Researcher: The surface in question is a patch of strands and neighbouring loops on an acyl-CoA thioester hydrolase from Bacteroidota, and a nanobody covers it.

Target sequence: MTNSSNSAKFSHTIQVQAEDIDLLGHVNNVVYLRWVQEVATAHWHYAATENLKKLYLWVVLRHEIDYLRPAFLTDQIQGFTWVGEHQGAKFDRFVTLYRAGSEQLLASAKTTWCLLDATTLRPKRIDQDILAIL

Starting nanobody: DVQLQASGGGSVQAGGSLRLSCVASQNVSRFFLTGWYRQVPGSQRERVALIFGGNIDYAGSVEGRFTISRDNAKNSIYLQMNNLKPEDSAVYYCRADNRREYWGQGTQVTVSS

Predicted starting complex, target first:
Amino acid sequence: MTNSSNSAKFSHTIQVQAEDIDLLGHVNNVVYLRWVQEVATAHWHYAATENLKKLYLWVVLRHEIDYLRPAFLTDQIQGFTWVGEHQGAKFDRFVTLYRAGSEQLLASAKTTWCLLDATTLRPKRIDQDILAIL
Amino acid sequence: DVQLQASGGGSVQAGGSLRLSCVASQNVSRFFLTGWYRQVPGSQRERVALIFGGNIDYAGSVEGRFTISRDNAKNSIYLQMNNLKPEDSAVYYCRADNRREYWGQGTQVTVSS
């Protein structure tokens, strides 16, 4: 019997663009952070209903990112994301960025997100409507 | 920090079997990527088998002969190696990724003809 490690995680593919590249021929570290947010945002847009998107906004409170390997113009980036613990209005999210077609980990991140009510812009407690889809 | 302890290597004759084990200091379900690599002196470390993103992937040279598995209750990653060949002789390293890449210390497999 083969024991699977995990359910499949949400994944999102990013193409490296020419403007992402520094003078030294590799992707600027600031771009990695943009990719982390793109992967997270893609998951929310995939998982959330249109009603939930109208009710809620997310803002970042903190990013923790490890830069492990350079990325290059010829690369395609495979991002994976999943959520961790939540407390009050805060939800931890993890992102890994891999070089597509290989097993090379380029960067990993933990982001603390805060849920806001879209109308009042005040923090909103994470409840079952959010937990059911993430 | 994560610790990975590899074991189960040894010497066998061609056609034989071995089972490698890698015990992790954390529950193996917390790793996004787990697997086995091998290295012959003077060569680059090469992929043998991975559980990655919910899928299992094998190097072509071992497909059908080797089986990777995980056991969450024992915090372990296994490689069952059947029908071993002399070219399978190498140091085998387990790998697990969470926020970083973690590697075991290796276990020697020697297959004699």

How do they meet?

Modeller: These structures and outcomes are computed, so treat them as a model's plausible guesses, not measurements. Numbering runs sequentially along each chain, without an antibody scheme. CDR1 and CDR2 lie against the target's aromatic Phe80 and Tyr98, while CDR3 reaches its Arg69, Glu103, Leu105 and Ser108. Substitutions are always in the nanobody, each design being compared with the best so far, the reference.

Researcher: Is the nanobody a worse binder with leucine in place of Phe32 and glutamate in place of Leu50?

Modeller: Yes, it is predicted to bind worse, with no reliable pose. Phe32 packs against target Lys9, Phe80, Trp82 and Tyr98, and Leu50 against target Glu103. Leucine may cover less, and glutamate may repel Glu103.

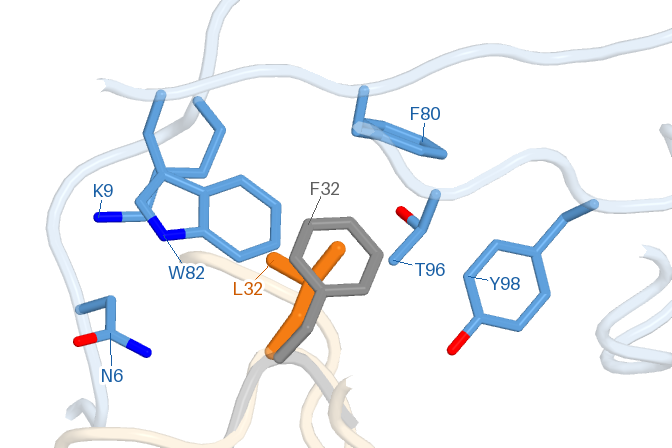
Leucine replacing Phe32, overlaid on the earlier pose near target Lys9, Phe80, Trp82 and Tyr98, with the old side chain gray, the new orange and target residues blue. Here and below, any dashes link polar atoms that lie close in one sampled model; the text follows the consensus of the predictions, so the two can differ.

Researcher: Rate aspartate in place of Ser29 with tyrosine in place of Arg99.

Modeller: Very harmful, the model suggests, and no pose is dependable. Ser29 only grazes the target, whereas Arg99's backbone hydrogen-bonds to target Ser108, making that CDR3 substitution the likelier cause.

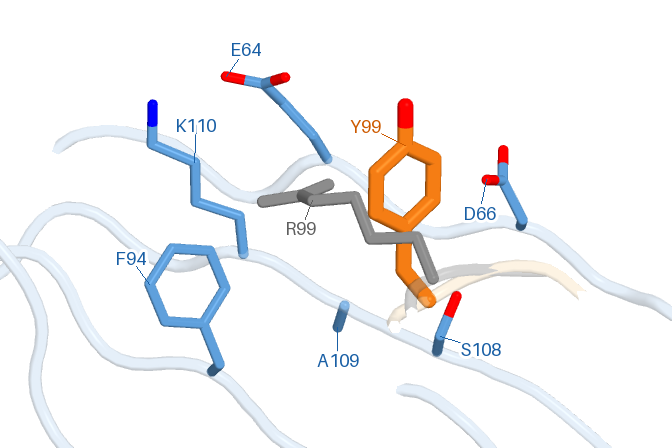
Tyrosine replacing Arg99, overlaid on the earlier pose near target Glu64, Asp66 and Ser108.

Researcher: Does binding drop with methionine in place of Phe52 and glutamate in place of Asn98?

Modeller: No, predicted binding climbs, and this becomes the reference. Methionine packs against target Phe80 and Tyr98 as phenylalanine does, and nanobody residue 98 hardly meets the target either way. The contacts leave the gain unexplained.

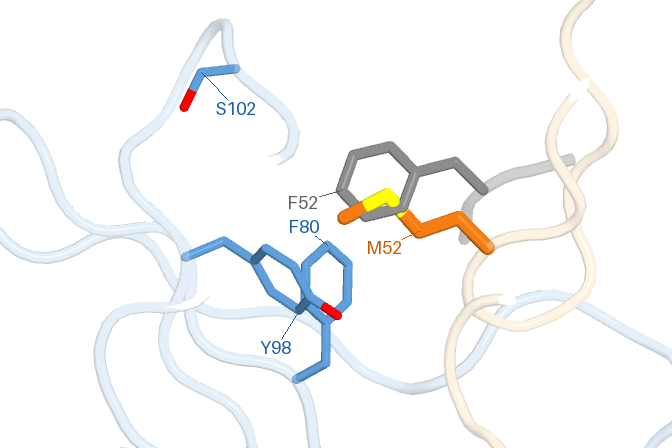
Methionine replacing Phe52, beside target Phe80 and Tyr98.

Researcher: Does aspartate in place of Ser29, with lysine in place of Asp57, reduce the hold?

Modeller: No, the modelled hold becomes firmer, and both carry forward. Asp57 has no steady contact, but lysine forms a salt bridge with target Glu103, plausibly helping. Residue 29 stays off the target, while nanobody Arg99 gains a bridge to target Glu64.

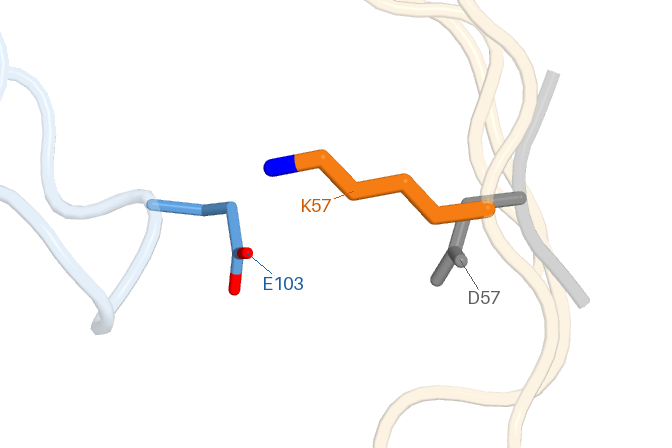
Lysine replacing Asp57, beside target Glu103.

Researcher: Characterise arginine in place of Leu50 with tyrosine in place of Gly53.

Modeller: Unfavourable: predicted binding suffers. Arginine adds a salt bridge to target Glu103, but tyrosine trades glycine's backbone hydrogen bond to target Lys9 for packing on Phe80. The pose shifts, and nanobody Leu33, Asp97 and Arg99 each lose a contact, perhaps outweighing the additions.

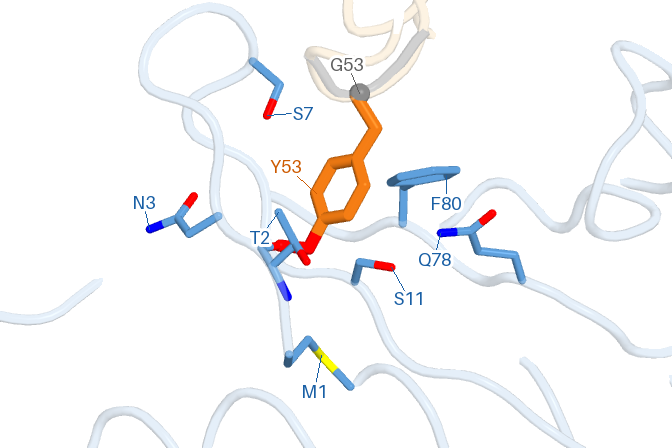
Tyrosine replacing Gly53 near target Gln78 and Phe80, with the old binder overlaid on the new pose.

Researcher: Does alanine in place of Gly54, with threonine in place of Asp97, weaken or strengthen the grip?

Modeller: It greatly weakens the computed grip, leaving no trustworthy pose. Gly54 brushes the target's N-terminal stretch, while Asp97 hydrogen-bonds to target Tyr98 and packs on Leu105. Threonine may be a poorer partner for that hydroxyl.

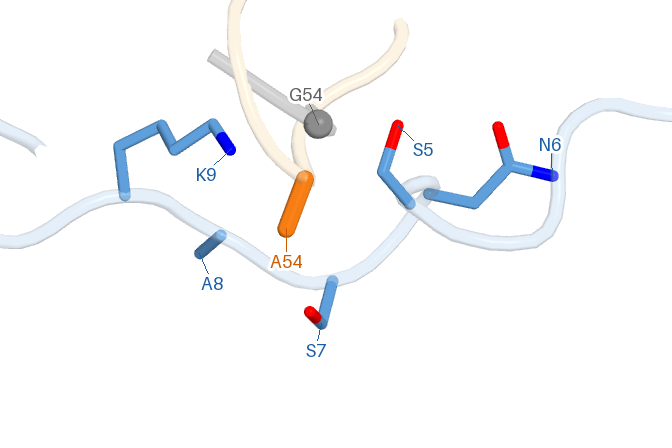
Alanine replacing Gly54, overlaid on the earlier pose beside target Ser5 through Lys9.

Researcher: Is binding worse with tyrosine in place of Arg99 and isoleucine in place of Glu101?

Modeller: Yes, far worse in the prediction, with no settled pose. Arg99 pairs with target Glu64 and Asp66, and Glu101 with target Arg69. Neither uncharged replacement can make those salt bridges.

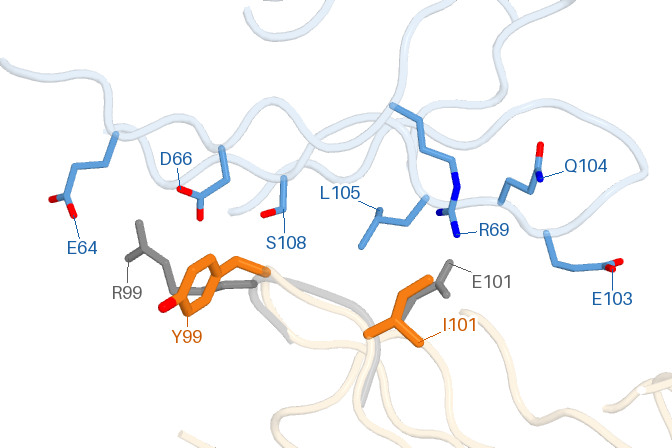
Tyrosine replacing Arg99 and isoleucine replacing Glu101, overlaid on the earlier pose near target Glu64, Asp66 and Arg69.

Researcher: How do you rate phenylalanine in place of Leu33 with leucine in place of Glu98?

Modeller: Harmful, going by the prediction. Residue 33 moves from target Tyr98 to Glu103, residue 98 remains peripheral, and nanobody Arg99 loses its bridge to target Glu64. Either lost contact might matter.

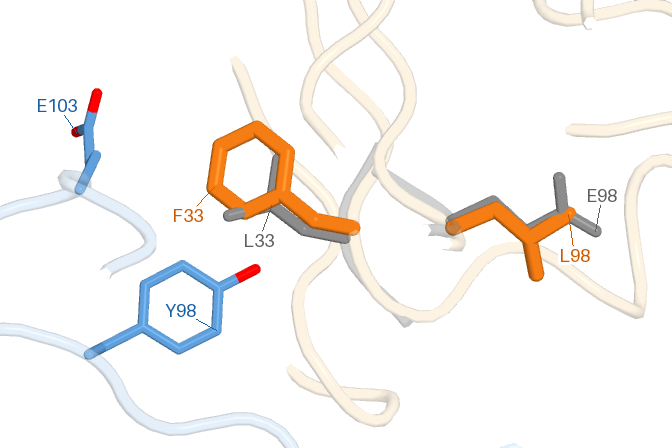
Phenylalanine replacing Leu33 and leucine replacing Glu98, with target Tyr98 and Glu103.

Researcher: Does binding drop with glycine in place of Leu33 and valine in place of Arg99?

Modeller: Yes, predicted binding drops steeply, and the pose is uncertain. Glycine has no side chain to lay against target Tyr98, and valine cannot pair with the target's acidic residues.

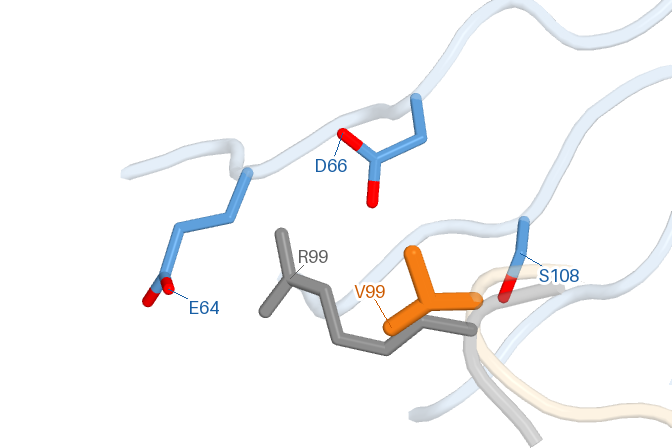
Valine replacing Arg99, near target Glu64, Asp66 and Ser108.

Researcher: Is the hold reduced by histidine in place of Gly53 and lysine in place of Arg99?

Modeller: Yes, the modelled hold is much reduced, without a credible pose. Histidine may disturb the backbone hydrogen bond to target Lys9. Lysine keeps the charge but lacks arginine's broad hydrogen-bonding tip.

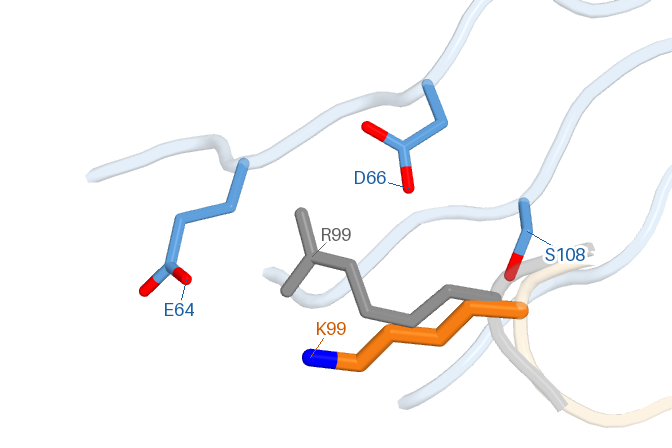
Lysine replacing Arg99, near target Glu64, Asp66 and Ser108.

Researcher: Characterise glutamine in place of Phe32.

Modeller: Favourable: predicted binding improves, giving a new reference. Glutamine still packs on target Phe80, Trp82 and Tyr98, and its amide adds hydrogen bonds to Lys9, Thr96 and Tyr98, apparently satisfying polar groups that phenylalanine cannot. The pose shifts: nanobody Arg30's backbone bonds to target Lys9, and nanobody Glu98 meets target Trp82, while Arg99 loses both salt bridges.

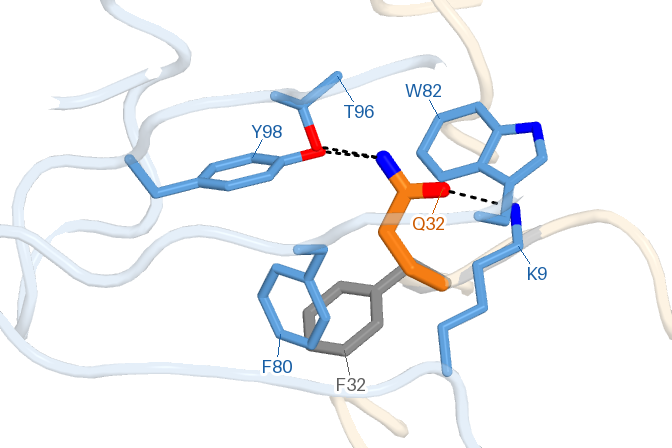
Glutamine replacing Phe32 among target Lys9, Phe80, Trp82, Thr96 and Tyr98, with the old binder overlaid on the new pose.

Researcher: Does isoleucine in place of Asp97 weaken or strengthen the grip?

Modeller: It sharply weakens the predicted grip, and no convincing pose emerges. Aspartate packs against target Tyr98 and hydrogen-bonds to it. Isoleucine's side chain cannot make that bond, which suggests it matters.

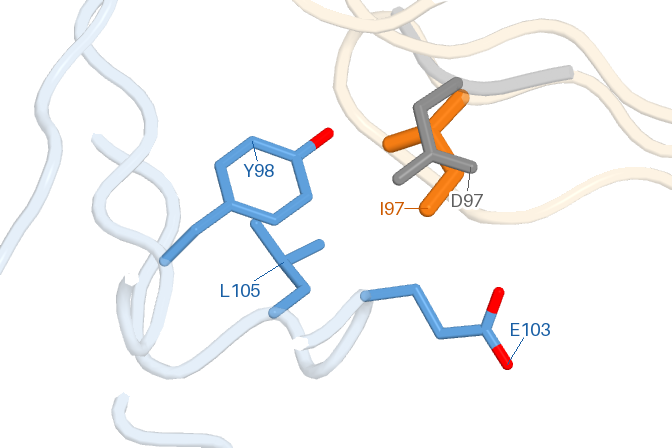
Isoleucine replacing Asp97, near target Tyr98, Glu103 and Leu105.

Researcher: Is it a worse binder with phenylalanine in place of Met52 and tyrosine in place of Arg100?

Modeller: No, it is expected to bind better, and becomes the reference. The restored phenylalanine keeps methionine's contacts and adds target Gln78. Tyrosine exchanges a salt bridge with target Asp66 for a hydrogen bond and also packs on Ser108. Either ring's wider coverage could be responsible.

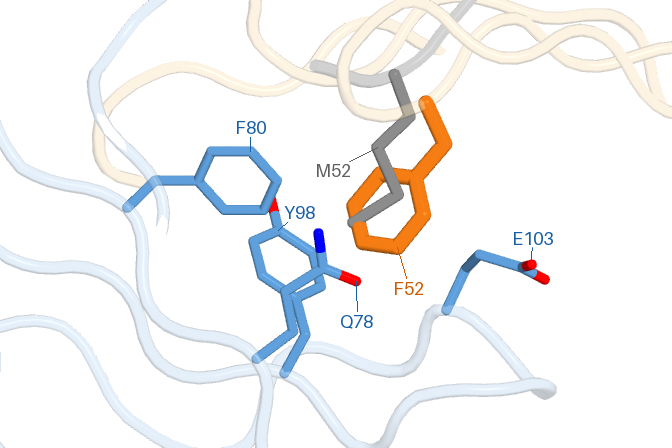
Phenylalanine replacing Met52, among target Gln78, Phe80, Tyr98 and Glu103.

Researcher: Rate aspartate in place of Arg30 with isoleucine in place of Arg99.

Modeller: Harmful, according to the model. Both backbone hydrogen bonds, to target Lys9 and Ser108, survive, and isoleucine adds Trp82 and Ser108 to arginine's packing on target Phe94. Contacts don't explain the loss, though removing two positive charges might.

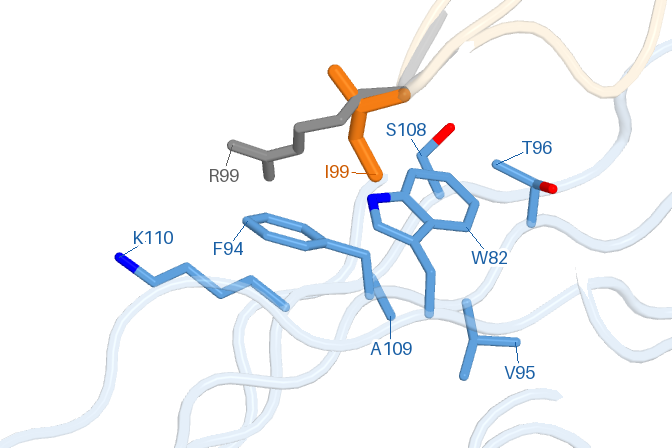
Isoleucine replacing Arg99, near target Trp82, Phe94 and Ser108.

Researcher: Does binding drop with phenylalanine in place of Leu50 and leucine in place of Ile56?

Modeller: Yes, computed binding drops. Phenylalanine loses leucine's packing on target Glu103, and residue 56 has no steady contact either way. Nanobody Phe52 and Glu101 also lose a contact each, so the ring may fit poorly.

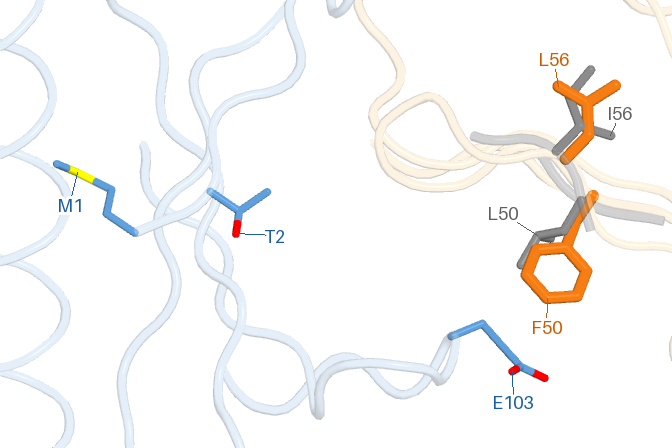
Phenylalanine replacing Leu50 and leucine replacing Ile56, with target Met1, Thr2 and Glu103.

Researcher: Does phenylalanine in place of Gln32, with tyrosine in place of Arg99, loosen the hold?

Modeller: Yes, the predicted hold is far looser. Phenylalanine forfeits glutamine's hydrogen bonds and its packing on target Tyr98. Tyrosine adds contacts at target Ser108 and Ala109, but nanobody Arg47, Phe52 and Tyr100 each lose one. Both substitutions may contribute.

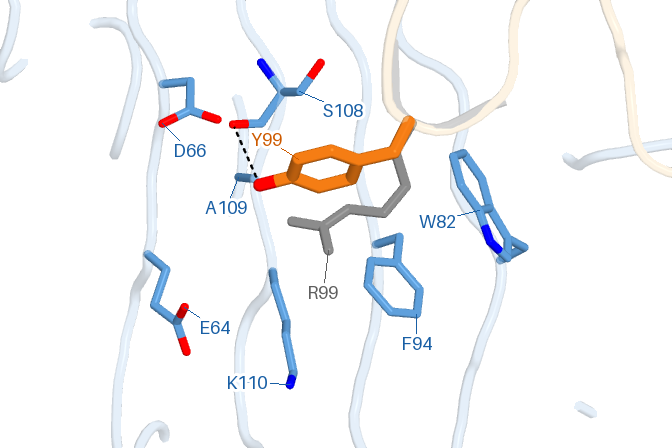
Tyrosine replacing Arg99, near target Phe94, Ser108 and Ala109.

Researcher: Characterise tyrosine in place of Asp29.

Modeller: Unfavourable: modelled binding suffers. Aspartate merely grazes target Ser7, whereas tyrosine packs on and hydrogen-bonds to Asn3. That doesn't explain the decline, though contacts with a possibly flexible terminus may be worth little.

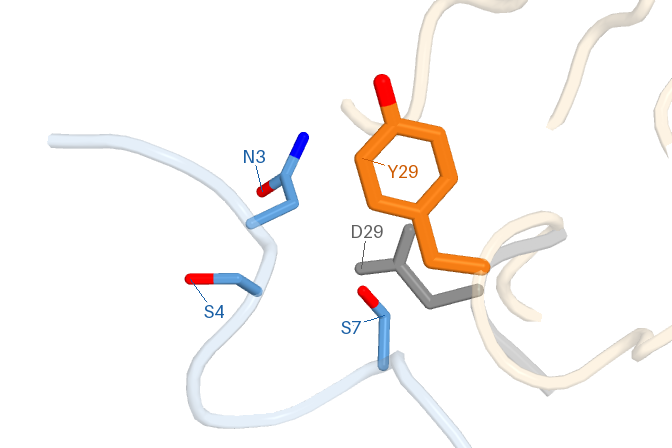
Tyrosine replacing Asp29, near target Asn3, Ser4 and Ser7.

Researcher: Does methionine in place of Gly53, with lysine in place of Arg99, weaken or strengthen the grip?

Modeller: It weakens the predicted grip considerably. Lysine keeps arginine's contacts with target Phe94 and Ser108. Methionine packs on target Gln78 and Phe80, but neighbouring nanobody Phe52 loses Gln78 and Glu103, suggesting crowding, and nanobody Arg47 loses its bond to target Gly101.

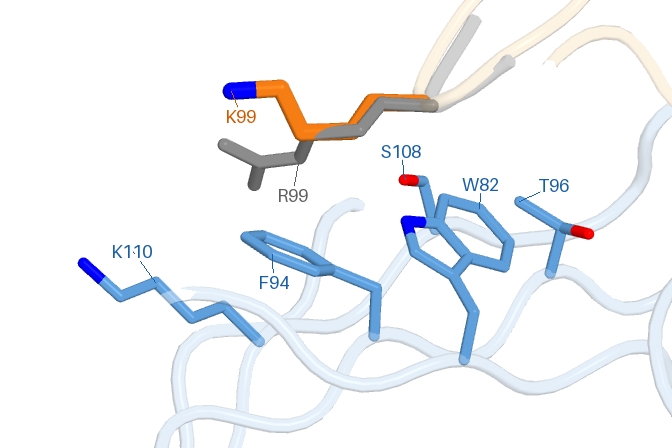
Lysine replacing Arg99, near target Trp82, Phe94 and Ser108.

Researcher: Which design is best overall?

Modeller: The one carrying Asp29, Gln32, Lys57, Glu98 and Tyr100, with Phe52 restored. It is predicted to bind far better than the start, with a confidently modelled interface.

Final nanobody: DVQLQASGGGSVQAGGSLRLSCVASQNVDRFQLTGWYRQVPGSQRERVALIFGGNIKYAGSVEGRFTISRDNAKNSIYLQMNNLKPEDSAVYYCRADERYEYWGQGTQVTVSS

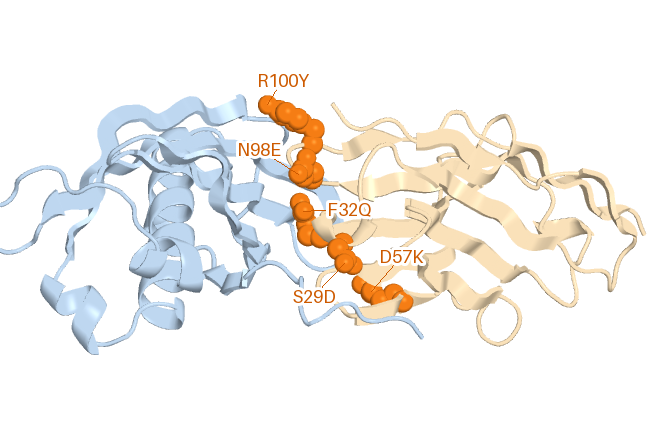
The final complex, target pale blue and nanobody pale orange, with side chains differing from the start as orange spheres.

Researcher: What does this target want from a binder?

Modeller: The predictions favour polar partners within its aromatic patch: nanobody Gln32 and Asp97 both hydrogen-bond to target Tyr98, and single substitutions support each. Phenylalanine or methionine at nanobody position 52 packs alongside. Target Glu103 is met by nanobody Arg47 and Lys57, with Leu33 and Leu50 packing against it and Arg95 bonding to its backbone. In CDR3, Arg99 lies on target Phe94, Tyr100 bonds to target Asp66, and Glu101 pairs with target Arg69.

The predictions discourage isoleucine at 97, tyrosine at 29, bulk at Gly53, and replacing Leu50 or Arg99, although those last three positions change only alongside others. Extra contacts alone do not ensure better predicted binding, especially when neighbouring residues lose theirs.